Designing a minibinder against a MobA/VirD2-like nuclease domain

The surface this minibinder covered had three parts: a histidine-rich set of strands, a short polar loop, and a helix presenting leucine, aspartate and tyrosine. It belongs to a MobA/VirD2-like nuclease domain-containing protein from Eubacteriales. Every structure and binding change here was computed, and none was measured.

Target sequence: MAITKIHPIKSTLNLAIDYIVNGDKTDEQLLVSTHKCHQSTAHTQFLRTRVEAGTKGTVLARHLIQYFLPGETTPETAHRIGLELCKKILKDEYEFVLSTHIDKGHIHNHIIFNNVNMVTRKCYQSNKKSYHKIRYQSDKLCKEN

Starting binder, 63 residues: DEAEHQRKVRRAAFRVMAAFFDGEDPADPEVLRYVSLEEFARMDEEGFDDAMTRIVRRIRRLL

Backbone model:
């Protein structure tokens, strides 16, 4: 099982991506995956997609975190769960960066995804229904792995 | 120099983010130098992005 949290990013996108990709010196192990962007340029690519879509809102991206229970998973399994979660909730239509952090046996997935859907050019709708879907899919994937 | 200053600012910001996102202790002296426990506890209410913008500005000023 995993606890999920999500919040908007309005002005700290570069710092947040840099953090999840590079981590703190106390992180013992990192796994990183990207979708429709490159790790080193994701911030610029998110902004370019936003400009091309003509987006006017202030939210640039969303930061989704999965906190796994101690001893329940491995870094490799957690990373695979994170990728499958992105597939279920983002359907290959959003740029994202996924990293798996390990801190003293606690495994966390960090997902930063563009607020703009590349296909529809509409913004991600963060509300109770979308959060329930995230929670539901996360729990289901944890049980299946 | 400015490159060294930027590296110090980045490092301090990462410790605050580690406390907020990854469960590191917010009572860490390196975090408390820039963010009080009361201030840290209110980051969710303020909104992470707004709080972190303000905190980074403070770190840059103090370093």
């Amino acid at each position: 099982m995993a606890i999920t949290k999500i919040h908007p990013i309005k002005s700290t996108l570069n710092l947040a991506i840099d953090y999840i990709v590079n981590g703190d010196k106390t992180d013992e192990q990192l796994l990183v995956s990207t979708h429709k962007c490159h790790q080193s340029t994701a911030h610029t690519q998110f902004l370019r997609t936003r400009v091309e879509a003509g987006t006017k809102g202030t939210v640039l991206a969303r930061h989704l975190i999965q906190y796994f229970l101690p001893g329940e998973t491995t870094p490799e399994t957690a990373h695979r769960i994170g990728l499958e979660l992105c597939k279920k909730i983002l359907k290959d239509e959003y740029e994202f960066v996924l990293s798996t952090h390990i801190d003293k046996g606690h495994i966390h997935n960090h997902i930063i995804f563009n607020n703009v859907n590349m296909v529809t050019r509409k913004c991600y709708q963060s509300n109770k229904k979308s959060y329930h879907k995230i929670r539901y899919q996360s729990d289901k994937l944890c049980k299946e792995n | 120099d400015e490159a060294e200053h930027q590296r110090k600012v980045r490092r301090a910001a990462f410790r605050v983010m580690a406390a907020f996102f990854d469960g590191e202790d917010p009572a860490d002296p390196e975090v408390l130098r820039y963010v009080s426990l009361e201030e840290f506890a209110r980051m969710d209410e303020e909104g992470f992005d707004d709080a972190m913008t303000r905190i980074v500005r403070r770190i840059r000023r103090l370093l």

The binder's first helix laid Ala13, Phe14, Met17 and Ala18 along the target helix, around Leu15 and Tyr19, while binder Phe21 and Asp22 reached the strands. From the binder's fourth helix, Asp49, Asp50 and Thr53 met the target loop of Lys10, Ser11 and Thr12. Each variant was made from the running best and compared with it.

The Phe21Arg+Met52Ala variant, modelled with the target, was seemingly a far weaker binder. Binder Phe21 had nestled among target His7, Tyr19, His63, Ile65 and His110, and Met52 had touched target Leu15. The variant could not be placed reliably, but adding charge at one nonpolar contact while shrinking another plausibly spoiled the packing.

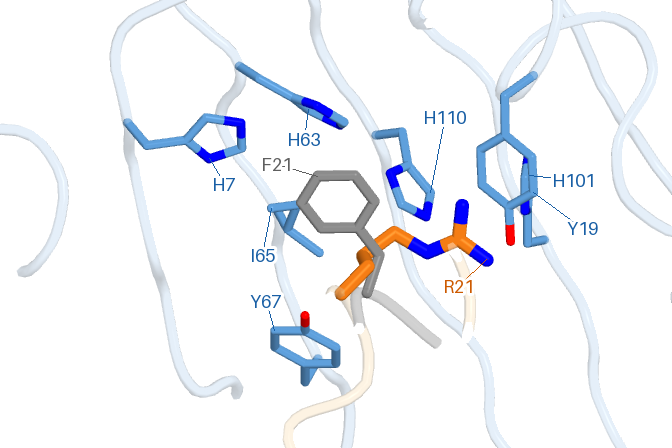
Phe21Arg overlaid on the earlier pose, with the old side chain gray, the new one orange, and target residues including Tyr19, His63 and Ile65 blue. Here and below, any dashes link polar atoms that lie close in one sampled model; the text follows the consensus of the predictions, so the two can differ.

Phe48Leu+Asp49Gln was predicted to associate far less readily than the running best. Binder Phe48 had rested on target His7, while Asp49 had hydrogen-bonded to the target loop's backbone and hydroxyls. A short carboxylate suits such a cluster of donors, and the longer, neutral glutamine may not, though no dependable pose emerged to show it.

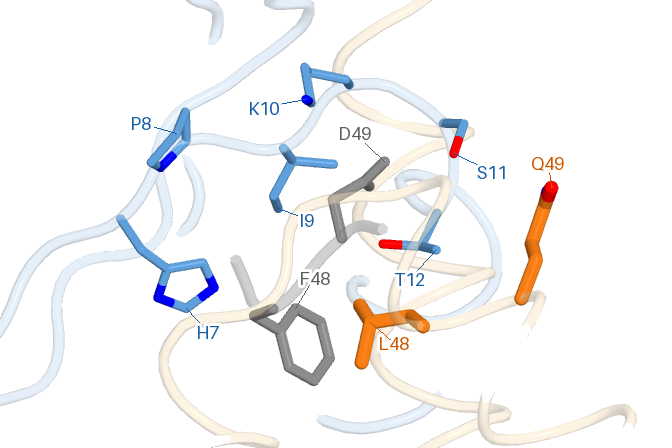
Phe48Leu+Asp49Gln overlaid on the earlier pose, beside target His7 through Thr12.

With His5Phe+Phe14His, predicted affinity rose, and this became the running best. Binder position 5 made no lasting contact either way. Phe14 had lain against target Leu15, Asp18 and Tyr19; histidine kept the last two and added hydrogen bonds to target Asp18 and Asn22. A polar ring may suit this partly polar edge, although salt bridges to target Lys25 also appeared elsewhere, and neither mutation was tested alone.

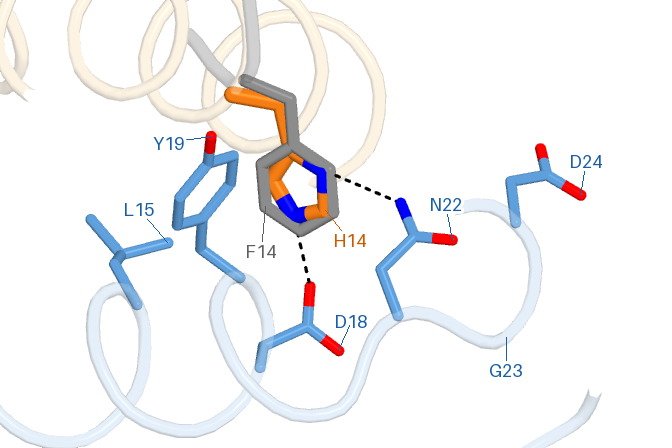
Phe14His near target Leu15, Asp18, Tyr19 and Asn22.

It seemed from the model that Phe21Val+Glu45Tyr bound far less strongly, and its placement was uncertain. Binder Glu45 had leaned on target Lys5, and tyrosine removed a complementary charge. Valine was probably too short to span the strand residues that Phe21 had covered.

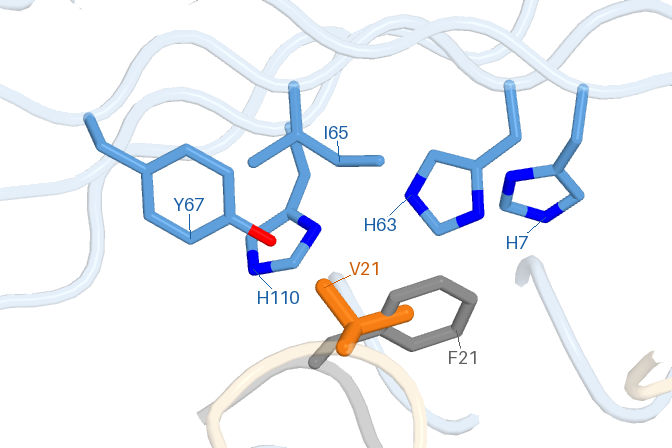
Phe21Val with target His7, His63, Ile65, Tyr67 and His110.

The modelled His14Glu+Val56Ser variant appeared to be a weaker binder, with no trustworthy pose. Binder His14 had hydrogen-bonded to target Asp18, which a glutamate would be expected to repel. Val56 had only grazed target Leu15, though serine could also have loosened the binder's own packing.

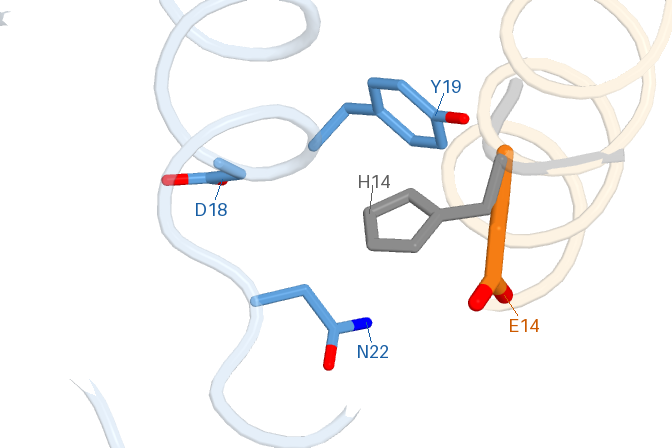
His14Glu beside target Asp18, Tyr19 and Asn22.

His14Glu+Met52Phe was computed to associate far less readily than the running best. The same possible repulsion now came with a rigid ring where the binder's flexible Met52 had touched target Thr12. Crowding might explain the steeper drop, but the complex was too uncertain to tell.

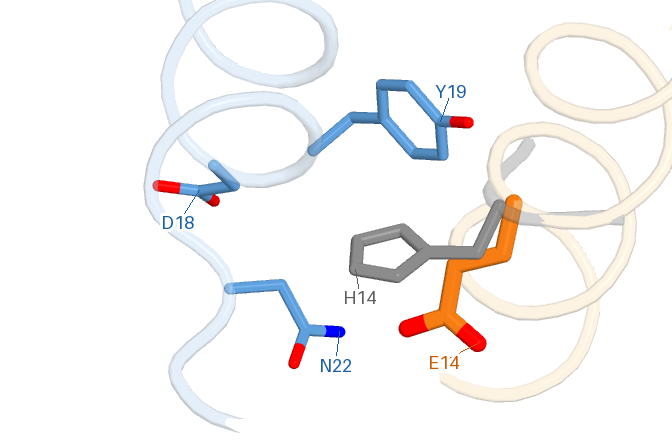
His14Glu with target Asp18, Tyr19 and Asn22.

Through Met17Lys+Glu45Asp, expected affinity fell sharply. Binder Met17 had stretched across target Leu15, Ala16 and Tyr19, a greasy patch unlikely to welcome lysine's charge. Aspartate also shortened the binder side chain that had reached target Lys5. No reliable new contacts could be assigned.

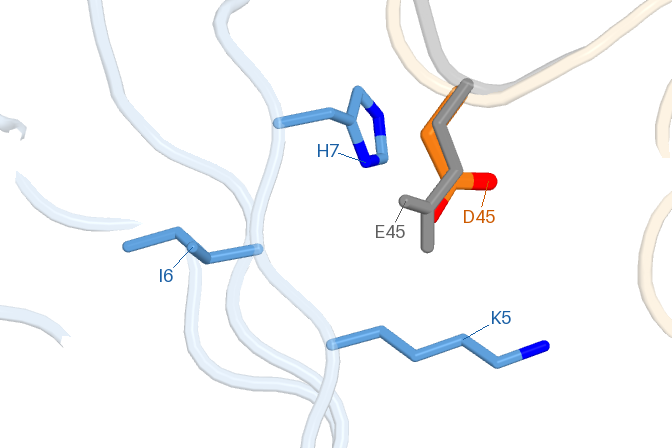
Glu45Asp overlaid on the earlier pose, near target Lys5, Ile6 and His7.

Arg10Lys+Ala18Phe seemed, in the prediction, to bind far less strongly and found no convincing position. Binder Arg10 had formed a salt bridge with target Asp18, and Ala18 had sat against target Tyr19. Lysine kept the charge but lost arginine's forked tip, while phenylalanine may have been too bulky for alanine's space.

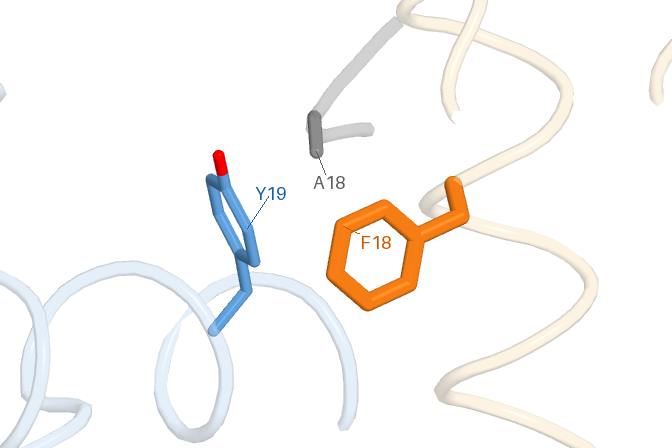
Ala18Phe overlaid on the earlier pose, beside target Tyr19.

Modelled with the target, Phe21Lys+Glu24Trp looked a far weaker binder. Binder Glu24 had paired with target Lys25, though it also lay near the like-charged target Asp103. Any relief from that repulsion was presumably outweighed by losing the salt bridge, the Phe21 ring or both; the pose remained unresolved.

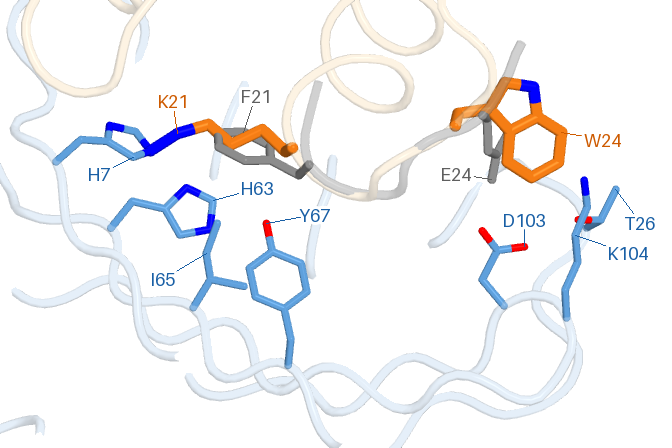
Phe21Lys+Glu24Trp with target His7, His63, Ile65, Asp103 and Lys104.

Ala13Glu+Ala18Asn was predicted to associate far less readily, and no clear binding arrangement emerged. The binder's two alanines had fitted against target Leu15 and Tyr19, respectively. Larger polar groups would probably struggle to find room or stay hydrated there.

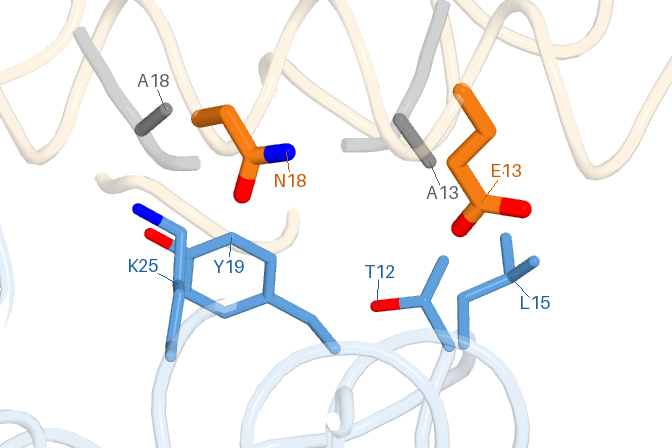
Ala13Glu+Ala18Asn overlaid on the earlier pose, near target Leu15 and Tyr19.

Phe20Tyr+Phe48Leu raised the computed affinity, and both mutations were carried forward. Binder Phe20 had lacked a steady contact, but tyrosine settled against target His7. Phe48 had by now only brushed that histidine, and leucine made no regular contact. The pair may have handed His7 to a better-placed ring. Leucine's acceptance here also cast suspicion on Asp49Gln for the earlier loss, although the background differed.

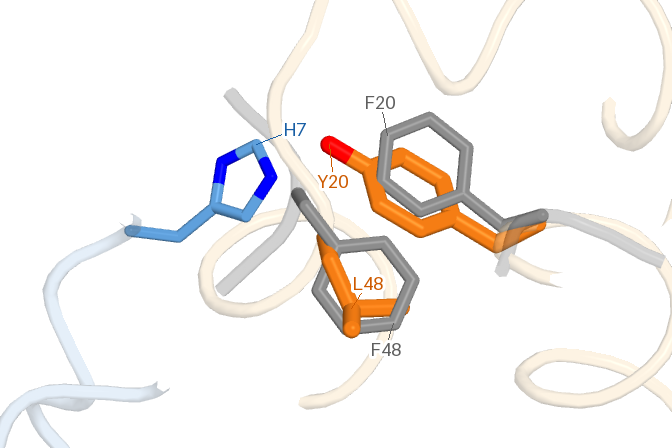
Phe20Tyr+Phe48Leu beside target His7.

It seemed from the model that Asp49Glu+Asp50Thr bound less strongly than the running best. Binder Glu49 still hydrogen-bonded to target Lys10 and Ser11, but gave up aspartate's contacts with target Ile9 and Thr12. Threonine lost the salt bridge from binder position 50 to target Lys10, and binder Thr53 let go of target Ser11. The loop apparently cared about side-chain length as well as charge.

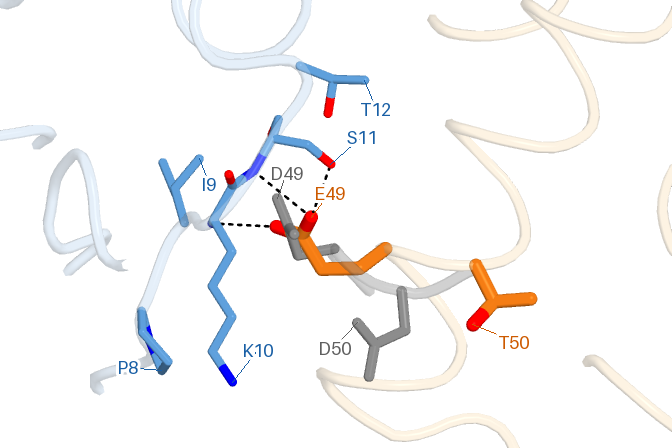
Asp49Glu+Asp50Thr along target Pro8 through Thr12.

The Gln6Glu+Arg57Ala variant, modelled in complex, was seemingly a far stronger binder and became the running best. Neither position touched the target consistently, before or after. Elsewhere, binder His14 traded its hydrogen bond with target Asp18 for one to the backbone of target Leu15, Ala18 regained target Tyr19, and Phe21 lost a backbone hydrogen bond to target Tyr67. These mixed shifts do not explain so large a gain.

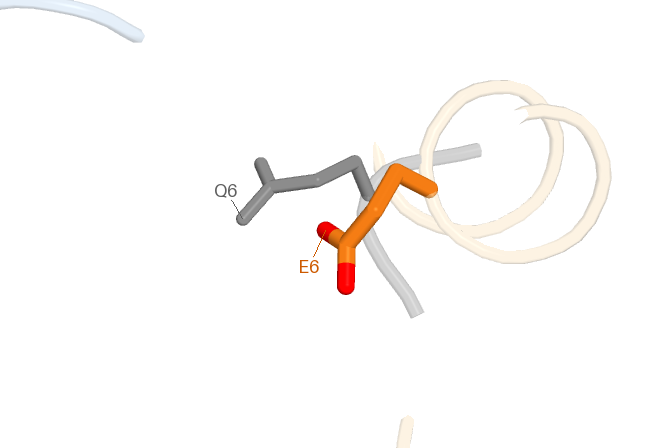
Gln6Glu, with no target residue close enough to draw.

Arg15Lys+Met52Tyr was expected to associate far less readily than the running best and could not be positioned with confidence. Binder Arg15 had no stable target partner, and Met52 had only skimmed target Thr12 and Leu15. Tyrosine may have crowded the interface or disturbed the binder's core, but the contacts leave this open.

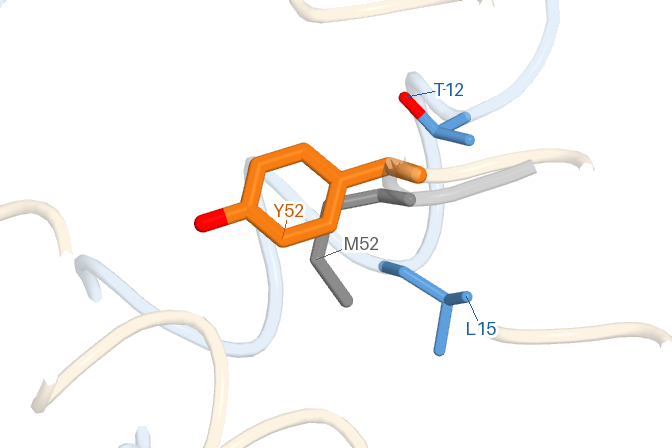
Met52Tyr near target Thr12 and Leu15.

With His14Ile+Asp49Trp, predicted affinity fell steeply, leaving no credible pose. Isoleucine could not reproduce the hydrogen bond from binder His14 to the target backbone, and a bulky tryptophan was unlikely to replace the network between binder Asp49 and the target loop.

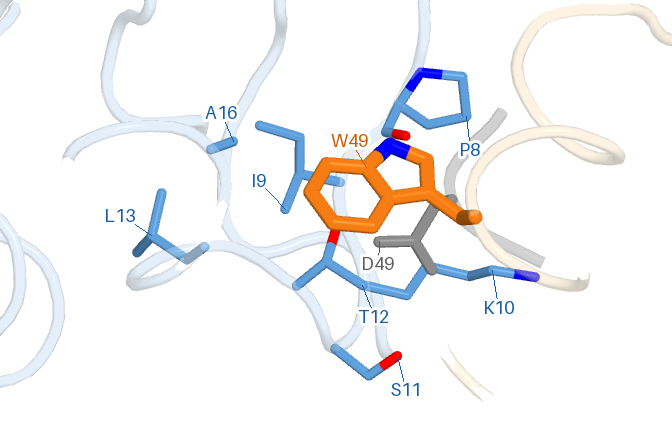
Asp49Trp overlaid on the earlier pose, near target Ile9, Lys10, Ser11 and Thr12.

Leu48Tyr+Thr53Val seemed, by computation, to bind far less strongly. Binder Leu48 had come to rest on target His7; tyrosine did likewise, while binder Tyr20 lost its contact there. Valine, shaped like threonine but lacking its hydroxyl, dropped the hydrogen bond to target Ser11. Either loss could have mattered, and new contacts from binder Phe21 and Asp22 evidently did not compensate.

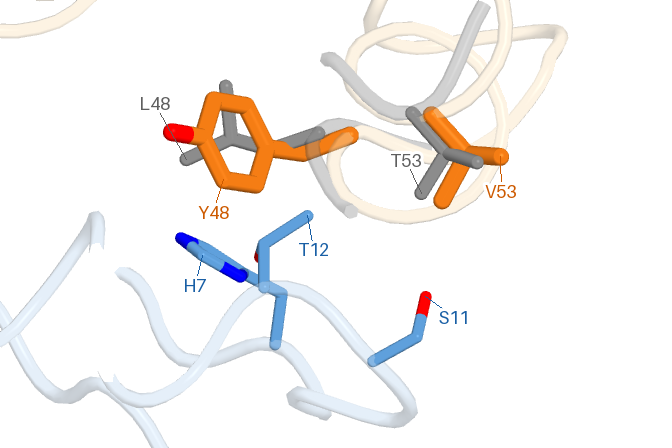
Leu48Tyr+Thr53Val with target His7, Ser11 and Thr12.

The modelled Arg10Tyr+Met17Gln variant appeared to be a far weaker binder, with its orientation in doubt. Tyrosine removed the charge that had paired with target Asp18. Glutamine, although close to methionine in size, was probably too polar for target Leu15, Ala16 and Tyr19.

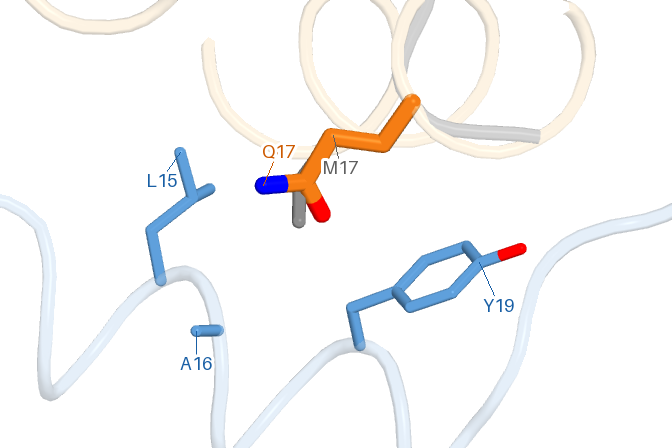
Met17Gln overlaid on the earlier pose, beside target Leu15, Ala16 and Tyr19.

Tyr20Phe+Leu48Phe was predicted to associate less readily than the running best. Restoring these starting residues kept binder position 48 on target His7 but took position 20 off it, while binder Phe21 gained that histidine and lost target Tyr19. The reversal supported the tyrosine and leucine pairing without separating their contributions.

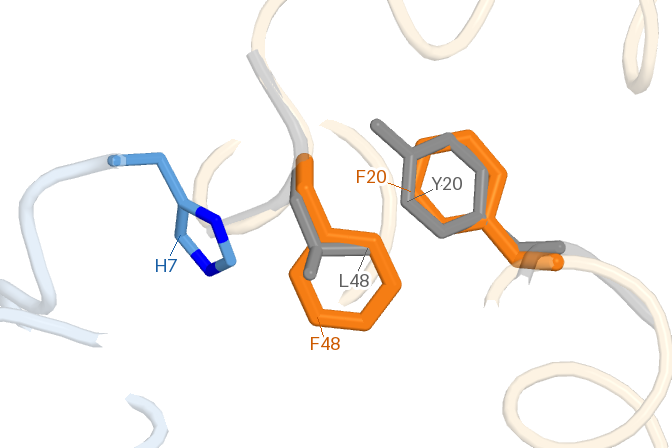
Tyr20Phe+Leu48Phe beside target His7.

The best design overall carried His5Phe+Gln6Glu+Phe14His+Phe20Tyr+Phe48Leu+Arg57Ala. It was predicted to bind far better than the start, with a confidently modelled interface.

Final binder: DEAEFERKVRRAAHRVMAAYFDGEDPADPEVLRYVSLEEFARMDEEGLDDAMTRIVARIRRLL

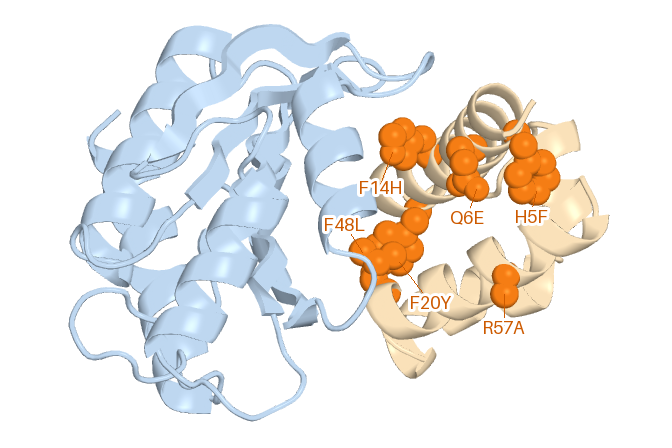
The final complex, with the target pale blue, the binder pale orange and side chains changed from the start as orange spheres.

Against the target helix, the predictions favored a close nonpolar fit: small alanines at binder positions 13 and 18, and Met17 across target Leu15, Ala16 and Tyr19. At its edge they favored binder Arg10 opposite target Asp18 and a hydrogen-bonding histidine at 14. Over the strands, they preferred an aromatic ring at binder position 21, with Tyr20 and Leu48 sharing target His7. The target loop was best matched by binder Asp49's short carboxylate, Asp50's charge and Thr53's hydroxyl. Binder Glu6 and Ala57 were favored together, for reasons the contacts did not reveal.

Because mutations came in pairs, each single-position preference remains an inference. Taken together, the predictions argued against charge or polarity on the binder's nonpolar face, extra bulk at its interface alanines, an acid at 14, replacing Met52 with alanine or a ring, and lengthening or neutralizing the acids that met the target loop.